The target was a TonB C-terminal domain-containing protein from Sorangium.

Target sequence: MRCLEPGEADAGWLPPSPQPEPPPDDAGAPPDGGAPDAAPIDGGVPDASIVSAPPPLVEVREPEFMNGDVPNVAKRLEKVSTDLAQCVADHGGLSGASGSVKIQFLVRVRGRAEGVEILESRGVTSDAQRCIRQFLKNRAIGTPSADPVGVTVTLSLRAAK

Starting minibinder: SLLYRRLREAYRYFLRTGKASDLMLDMFRVAIRMVKKGKKKSEIRKWLKFMLGMAKDEEVKRIIRELLEELERQ

The two are predicted to dock like this:
């Protein structure tokens, strides 16, 4: 893309100071795990579609880092793997024997996951993905080695027997 | 370099128009710093692709793709 730029060689340009934006609410997840209880879809639906599957087994794959690292991020995610599995169980379960969710987020000096996005998923409903994003939003995830660090991590999911 | 100039222009544009989130603006600042410091092409590519995965606005995505194309022309 070509731009017209008076003063293109703005030699005095400096990056703006780091934005001291206050973090949003640090309660990362609303009690959205309450979705089954508040405005439930449910209406007592027959068992064919409704029995909550057992939560899947969640494996946190080795994270990839950009612009630094966050040493304990995998351990932090493992500690909440049951909650992540519950997002899937509450929202349709796995569509097959296995699935995956590839997640990206930034970690700034406060050590929280920001801008959580799901890049790719397999076997997991959109509602489960929203649950996972909301759960991780602003959650304490570890101290980054630089400000900010990009994190990409994949959750491997398997149906519980 | 042309990439550096285009990154700064994109940053100023999105700062002025508000089309990029504060997180995305922060990521542009990182990209600008990487290029200024002469980081390897492969490192800059990884960061720009990461930015693309985080972007929600279609114009932001388009400009990041153009920056990736510019990087590969170097």
């Amino acid at each position: 893309m070509r731009c017209l730029e008076p003063g293109e060689a703005d030699a005095g340009w400096l990056p703006p100071s780091p934005q001291p934006e206050p973090p949003p609410d640090d309660a990362g997840a609303p009690p959205d795990g309450g979705a089954p209880d508040a405005a439930p879809i449910d209406g007592g639906v027959p068992d064919a579609s409704i029995v909550s599957a057992p939560p899947p087994l969640v494996e946190v794959r080795e994270p990839e880092f950009m612009n630094g690292d966050v040493p304990n991020v995998a351990k932090r995610l493992e500690k909440v793997s049951t909650d992540l599995a519950q997002c899937v169980a509450d929202h349709g379960g796995l569509s097959g024997a296995s699935g995956s969710v590839k997640i990206q987020f930034l970690v700034r000096v406060r050590g929280r996951a920001e801008g959580v996005e799901i890049l790719e998923s397999r076997g997991v409903t959109s509602d489960a993905q929203r649950c996972i994003r909301q759960f991780l939003k602003n959650r304490a995830i570890g101290t980054p080695s630089a400000d900010p660090v990009g994190v990409t991590v994949t959750l491997s999911l398997r149906a519980a027997k | 370099s042309l990439l550096y100039r285009r990154l700064r222009e994109a940053y100023r544009y999105f700062l002025r128009t508000g089309k990029a989130s504060d997180l995305m603006l922060d990521m542009f600042r990182v990209a600008i710093r990487m290029v200024k410091k002469g980081k390897k092409k492969s490192e800059i590519r990884k960061w720009l692709k990461f930015m693309l995965g985080m972007a929600k606005d279609e114009e932001v995505k388009r400009i990041i793709r153009e920056l990736l194309e510019e990087l590969e022309r170097q």

Binding was judged from predicted interfaces, so structures and outcomes alike were computed, not measured.

The first mutant, p.Asp26Ala/p.Lys49Arg, was predicted to bind more weakly than the starting design, which remained the template. In binder helix 2, Asp26 had only grazed target Arg108, whereas alanine settled against target Pro148. The binder shifted, bringing its Arg29 near Arg108, a possible source of repulsion. Position 49, in helix 3, made no lasting contact with either side chain, but neither change could be blamed alone.

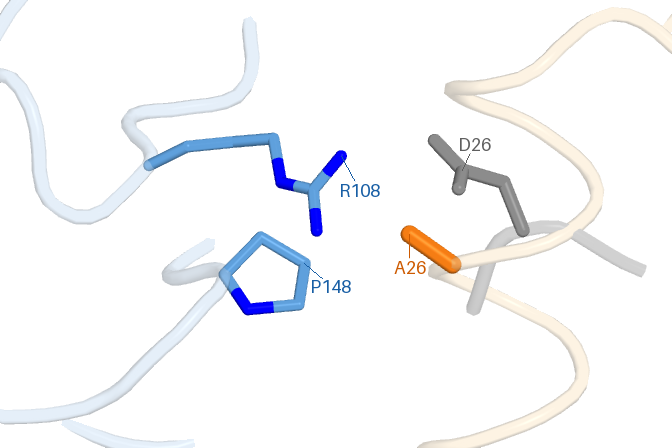
The p.Asp26Ala change, with the old side chain in gray, the new one in orange, and target Arg108 and Pro148 in blue. The close-ups each come from a single predicted structure, whose polar contacts are dashed; the description keeps to bonds found in a majority of the models.

With p.Arg12Leu/p.Arg33Ala, predicted binding was essentially unchanged. Leucine at position 12 in helix 1 skimmed target Trp13, as arginine had, and position 33 in helix 2 went from no stable contact to a faint one with target Leu14. Both sites seemed peripheral, and neither change was kept.

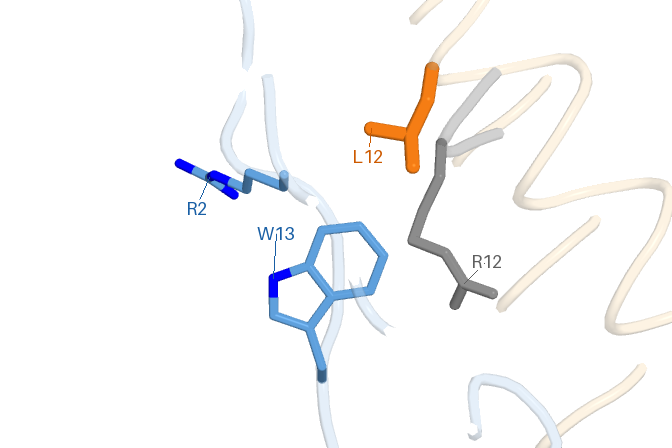
The p.Arg12Leu change beside target Arg2 and Trp13.

The mutant p.Arg62Ser also left predicted affinity about where it was. Although the binder repositioned, this helix 4 site had no regular partner on the target before or after, and the template kept its arginine.

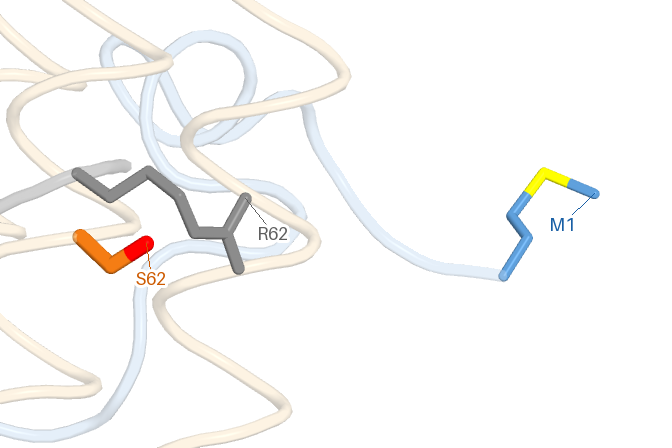
The p.Arg62Ser change with target Met1.

Next door, p.Ile63Met made no appreciable difference to predicted binding and was set aside. The pose moved again, but neither hydrophobic side chain engaged the target consistently.

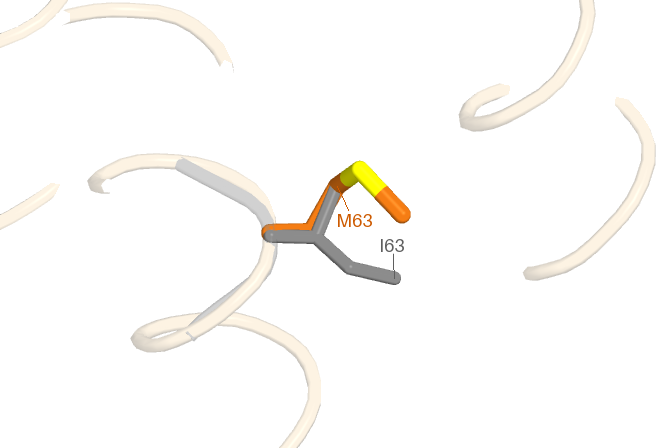
The p.Ile63Met change, with the old binder superposed on the new pose and no target residue near enough to draw.

Predicted binding was sharply reduced by p.Arg6His/p.Glu9Leu/p.Arg29Lys/p.Lys46Pro, and the template stood. The mutant could not be placed reliably on the target. Of the original residues, only Lys46 had held a contact, against target Met66. Proline there may have distorted helix 3, since it lacks the backbone amide hydrogen that a helix uses, but its effect was not separated from the other changes.

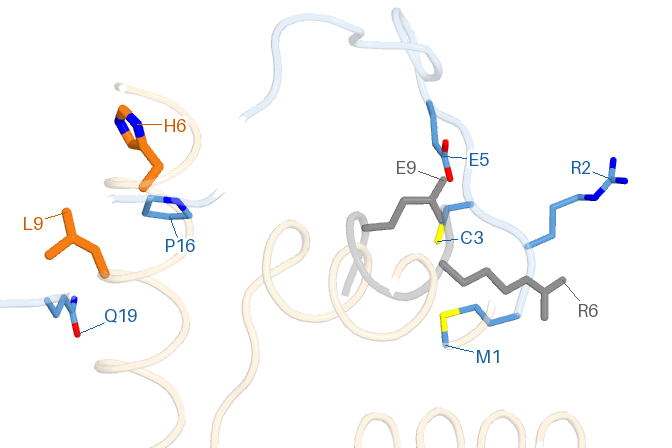
The p.Arg6His/p.Glu9Leu changes, overlaid on the template's pose near target Met1, Arg2, Cys3, Glu5, Pro16 and Gln19.

The mutant p.Arg6Met/p.Leu23Asn was predicted to bind more tightly and became the template. In helix 2, Leu23 had lain against target Leu106 and Glu114. Asparagine kept the Leu106 contact and added a hydrogen bond to target Arg108, plausibly a better match for a spot where a hydrophobic strand residue meets charged loop residues. Position 6, in helix 1, had no persistent contact either way, making Asn23 the likelier, though unproven, contributor.

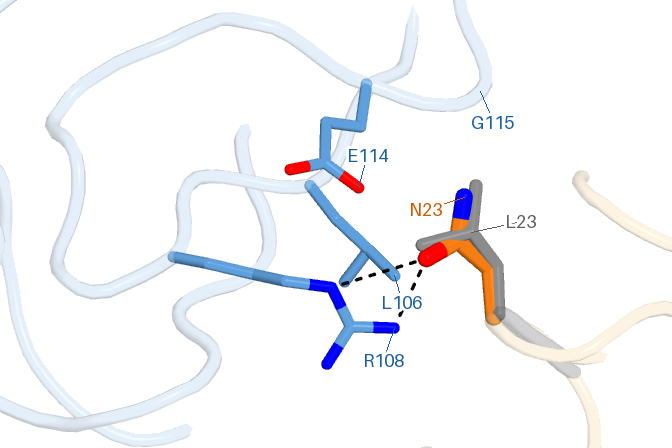
The p.Leu23Asn change among target Leu106, Arg108, Glu114 and Gly115, with the old binder fitted to the new pose.

For p.Phe50Trp, predicted affinity was much lower, so phenylalanine stayed. From helix 3, Phe50 had covered a patch of target strands formed by Met66, Gln104, Leu106, Gly150 and Val151. Tryptophan retained these partners, reached target Phe105 and hydrogen-bonded to target Thr152. As the pose altered, binder Tyr13 met target Pro16, and binder Ile63 met target Trp13 and Pro16. These added contacts did not explain the loss; perhaps the larger ring kept the helix from seating as well.

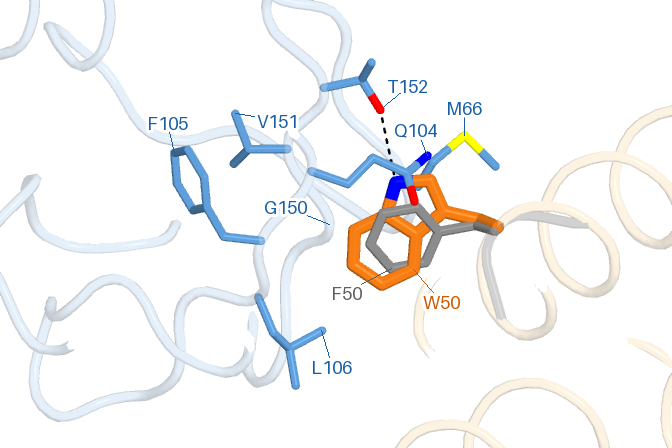
The p.Phe50Trp change over target Met66, Gln104, Phe105, Leu106 and Gly150 to Thr152, with the old binder aligned to the new pose.

Combining p.Asp26Lys/p.Gly53Tyr was predicted to impair binding severely, and both changes were dropped. In this template Asp26 formed a salt bridge with target Arg108, so lysine turned an attractive pair into neighboring positive charges. In helix 3, Gly53 had lightly brushed target Gln104 and Leu119, and tyrosine leaned on Leu119. Elsewhere, binder Trp47 reached target Pro148 and binder Lys56 moved away from target Arg133. The charge reversal, the added bulk or both could have been responsible.

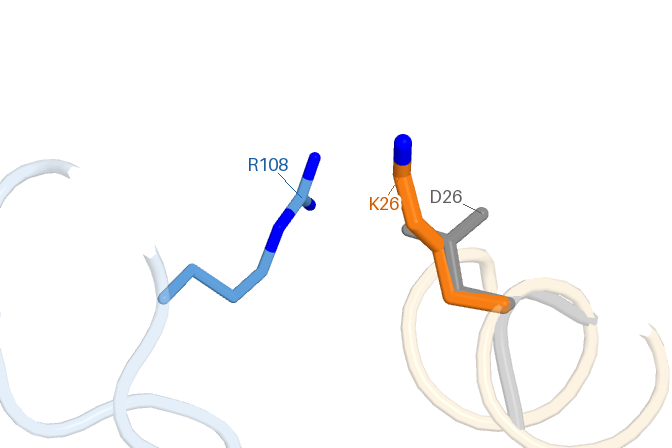
The p.Asp26Lys change beside target Arg108, with the old binder superposed on the new pose.

The mutant p.Asn23Glu/p.Val30Gln was predicted to bind far more weakly and was not retained. Glu23 contacted target Leu106, Glu114 and Gly115, but gave up the hydrogen bond to Arg108 and put its negative charge close to that of Glu114. Farther along helix 2, Val30 had touched target Asn67 and Pro148, while glutamine kept only Pro148, which binder Trp47 now also reached. Repulsion at position 23 and a poorer fit at position 30 were both plausible costs.

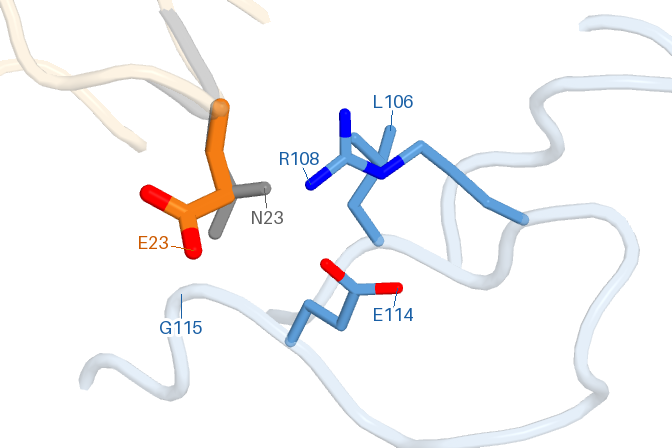
The p.Asn23Glu change with target Leu106, Arg108, Glu114 and Gly115, the old binder overlaid on the new pose.

On its own, p.Val30Ile reduced predicted binding, and the template kept valine. Isoleucine still rested on target Pro148, but the binder shifted and the contact with target Asn67 disappeared. Since isoleucine is just one methylene larger, and the longer glutamine had also lost Asn67, this site appeared to prefer a compact side chain.

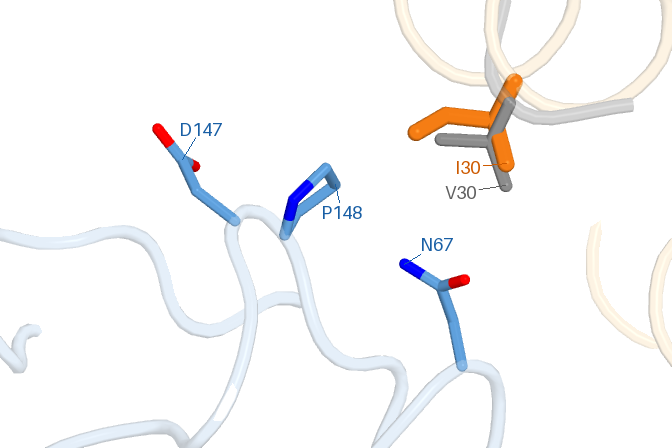
The p.Val30Ile change near target Asn67, Asp147 and Pro148.

Predicted affinity was about the same for p.Arg33Lys, which was not adopted. Arginine had made only glancing contact with target Asp147, and lysine found no steady partner. Together with the earlier alanine mutant, this suggested that position 33 mattered little.

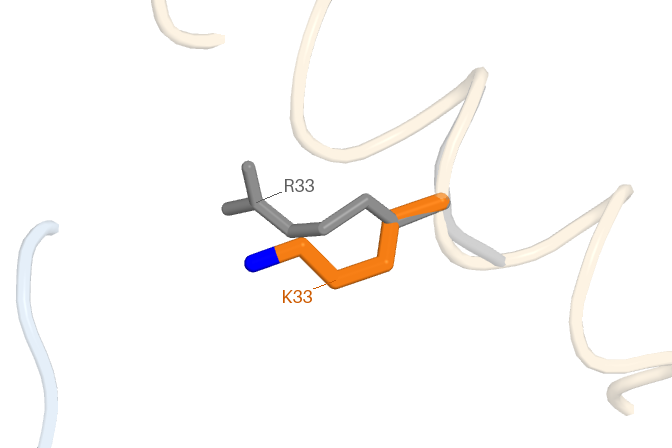
The p.Arg33Lys change, with the old binder fitted to the new pose and no target residue within drawing range.

The pair p.Phe50Asn/p.Lys56Leu greatly lowered predicted affinity and was discarded. No trustworthy arrangement of the complex emerged, so only the old contacts offered clues. A small polar amide had replaced the ring lying on the target's strands, and leucine could not reproduce the salt bridge from Lys56, in a binder loop, to target Glu117. Either loss might have been costly.

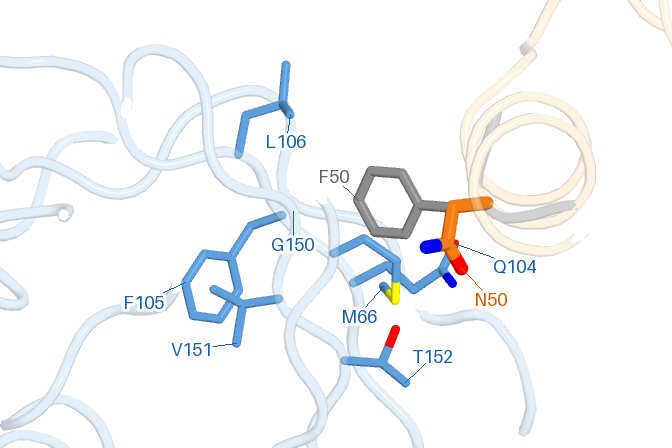
The p.Phe50Asn change, placed in the template's pose against target Met66, Gln104 to Leu106 and Gly150 to Thr152.

With p.Asn23His/p.Gly53Asn/p.Lys56Leu/p.Asp57Leu, predicted binding was again much reduced, leaving the template as it was. His23 preserved the contact with target Leu106 and the hydrogen bond to Arg108, and also touched Glu114, while Asn53 sat against target Leu119. In the binder loop, Leu56 lost the bridge to target Glu117 and scarcely reached target Asp26, and the previously unengaged position 57 met target Asp25. The missing bridge was a reasonable suspect, although this was also another poor result with a side chain added at position 53.

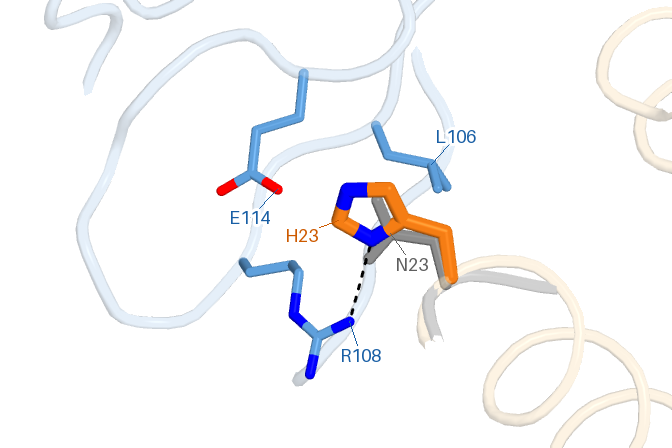
The p.Asn23His change beside target Leu106, Arg108 and Glu114, with the old binder aligned to the new pose.

The single change p.Trp47Tyr was predicted to impair binding greatly, so tryptophan was retained. Trp47, in helix 3, had rested against target Met66 and Asn67, and with tyrosine the binder had no dependable placement. Aromatic character alone was apparently insufficient, and the broader surface of the indole probably mattered.

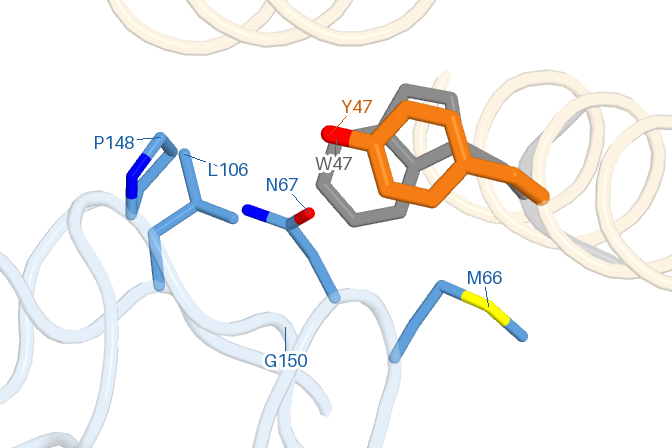
The p.Trp47Tyr change with target Met66, Asn67, Leu106, Pro148 and Gly150.

For p.Asp26Gln, predicted affinity was higher, and this mutant became the template. Glutamine surrendered the salt bridge to target Arg108 but stayed against that residue and also reached target Pro148. In the adjusted pose, binder Asp22 took over the bridge to Arg108, Asn23 gained a hydrogen bond to target Glu114, and Tyr13 met target Pro16. The benefit may therefore have come partly from rearranging the neighbors.

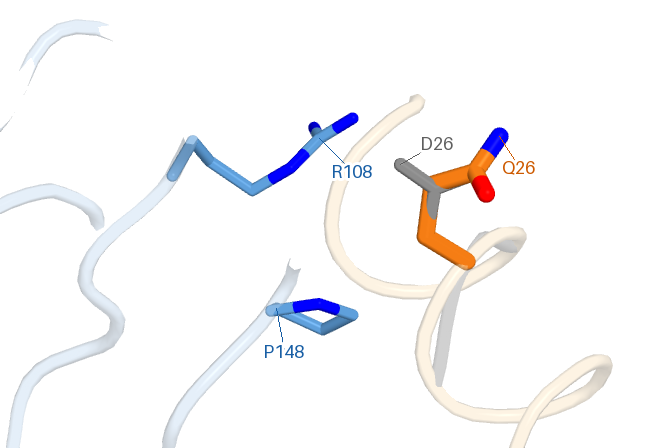
The p.Asp26Gln change near target Arg108 and Pro148, with the old binder superposed on the new pose.

The mutant p.Asn23Ala/p.Gln26Glu was predicted to bind much more weakly and was not carried forward. Ala23 lost the hydrogen bonds to target Arg108 and Glu114 and made only marginal contact with Leu106 and Arg108. Glu26 kept target Pro148 but, despite its charge, did not pair with Arg108, and the bridge from binder Asp22 vanished too. The loss of this polar network probably accounted for the result, though each change's share was unresolved.

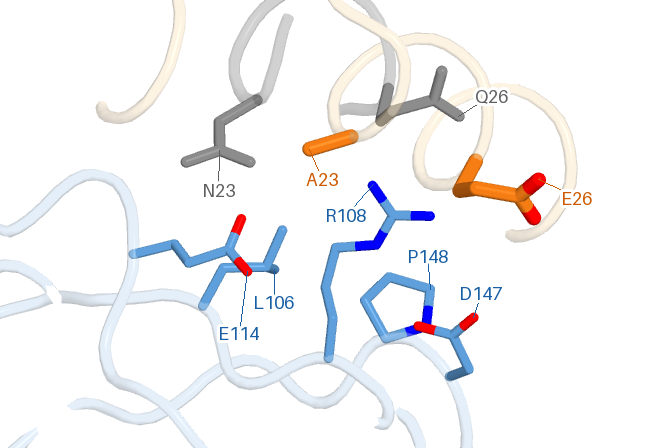
The p.Asn23Ala/p.Gln26Glu changes among target Leu106, Arg108, Glu114, Asp147 and Pro148.

The combination p.Arg5Ile/p.Asp22Glu/p.Gln26Ala/p.Lys40Ser was predicted to improve binding and became the template. Ala26 kept target Pro148 but left Arg108, and Glu22 merely brushed Arg108 where aspartate had formed a salt bridge. In helix 1, Ile5 lost arginine's faint contact with target Asp10, while loop position 40 remained unengaged. Binder Arg29 came near the like-charged Arg108, binder Tyr13 and Glu59 left target Pro16, and binder Glu66 lost a hydrogen bond to target Trp13. The contacts did not explain the gain, and no single change could be credited.

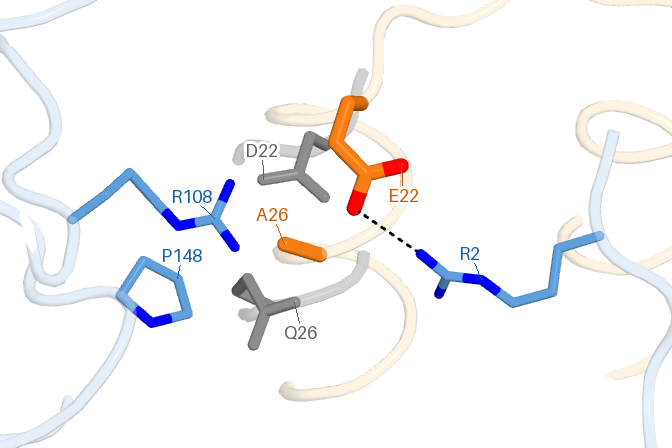
The p.Asp22Glu/p.Gln26Ala changes with target Arg2, Arg108 and Pro148.

That mutant was the best design of the run and was predicted to bind far more tightly than the starting minibinder, from which it differed by p.Arg5Ile/p.Arg6Met/p.Asp22Glu/p.Leu23Asn/p.Asp26Ala/p.Lys40Ser.

Final sequence: SLLYIMLREAYRYFLRTGKASENMLAMFRVAIRMVKKGKSKSEIRKWLKFMLGMAKDEEVKRIIRELLEELERQ

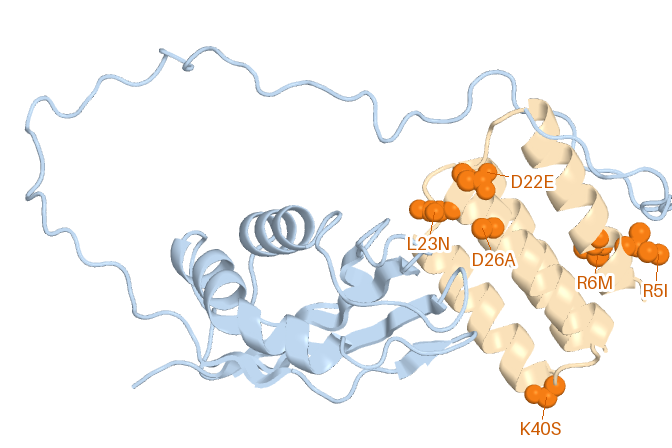
The whole final complex, with the target in pale blue, the binder in pale orange and the side chains that differ from the start as orange spheres.

Overall, the predictions favored a binder that laid helices 2 and 3 across the target's strands and adjoining loops. In the confidently modelled final interface, binder Phe50 covered target Met66, Gln104, Leu106 and Gly150, and binder Trp47 lay against Met66 and Asn67. Each seemed to need its particular ring, since even the aromatic replacements tried cut predicted affinity sharply. Two binder methionines, never varied, completed the packing: Met27 on target Leu106, and Met54 on target Gln104, Phe105 and Gly115.

Around that core, the predictions favored asparagine at binder position 23, hydrogen-bonding to target Arg108 and Glu114, and a compact valine at 30, against target Asn67 and Pro148. With Asn23 present, they preferred a neutral residue at 26 that reached Pro148, although alanine there had also been part of a mutant with lower predicted affinity on the starting template. Binder Lys46 and Lys56 formed salt bridges with target Glu64 and Glu117, respectively, and looked worth preserving, whereas the changes at binder positions 12, 33, 62 and 63 made little difference. On the less certain evidence of combined changes, the predictions argued against glutamate or alanine at binder position 23, lysine or glutamate at 26, proline at 46, larger residues in place of Gly53, and leucine in place of Lys56.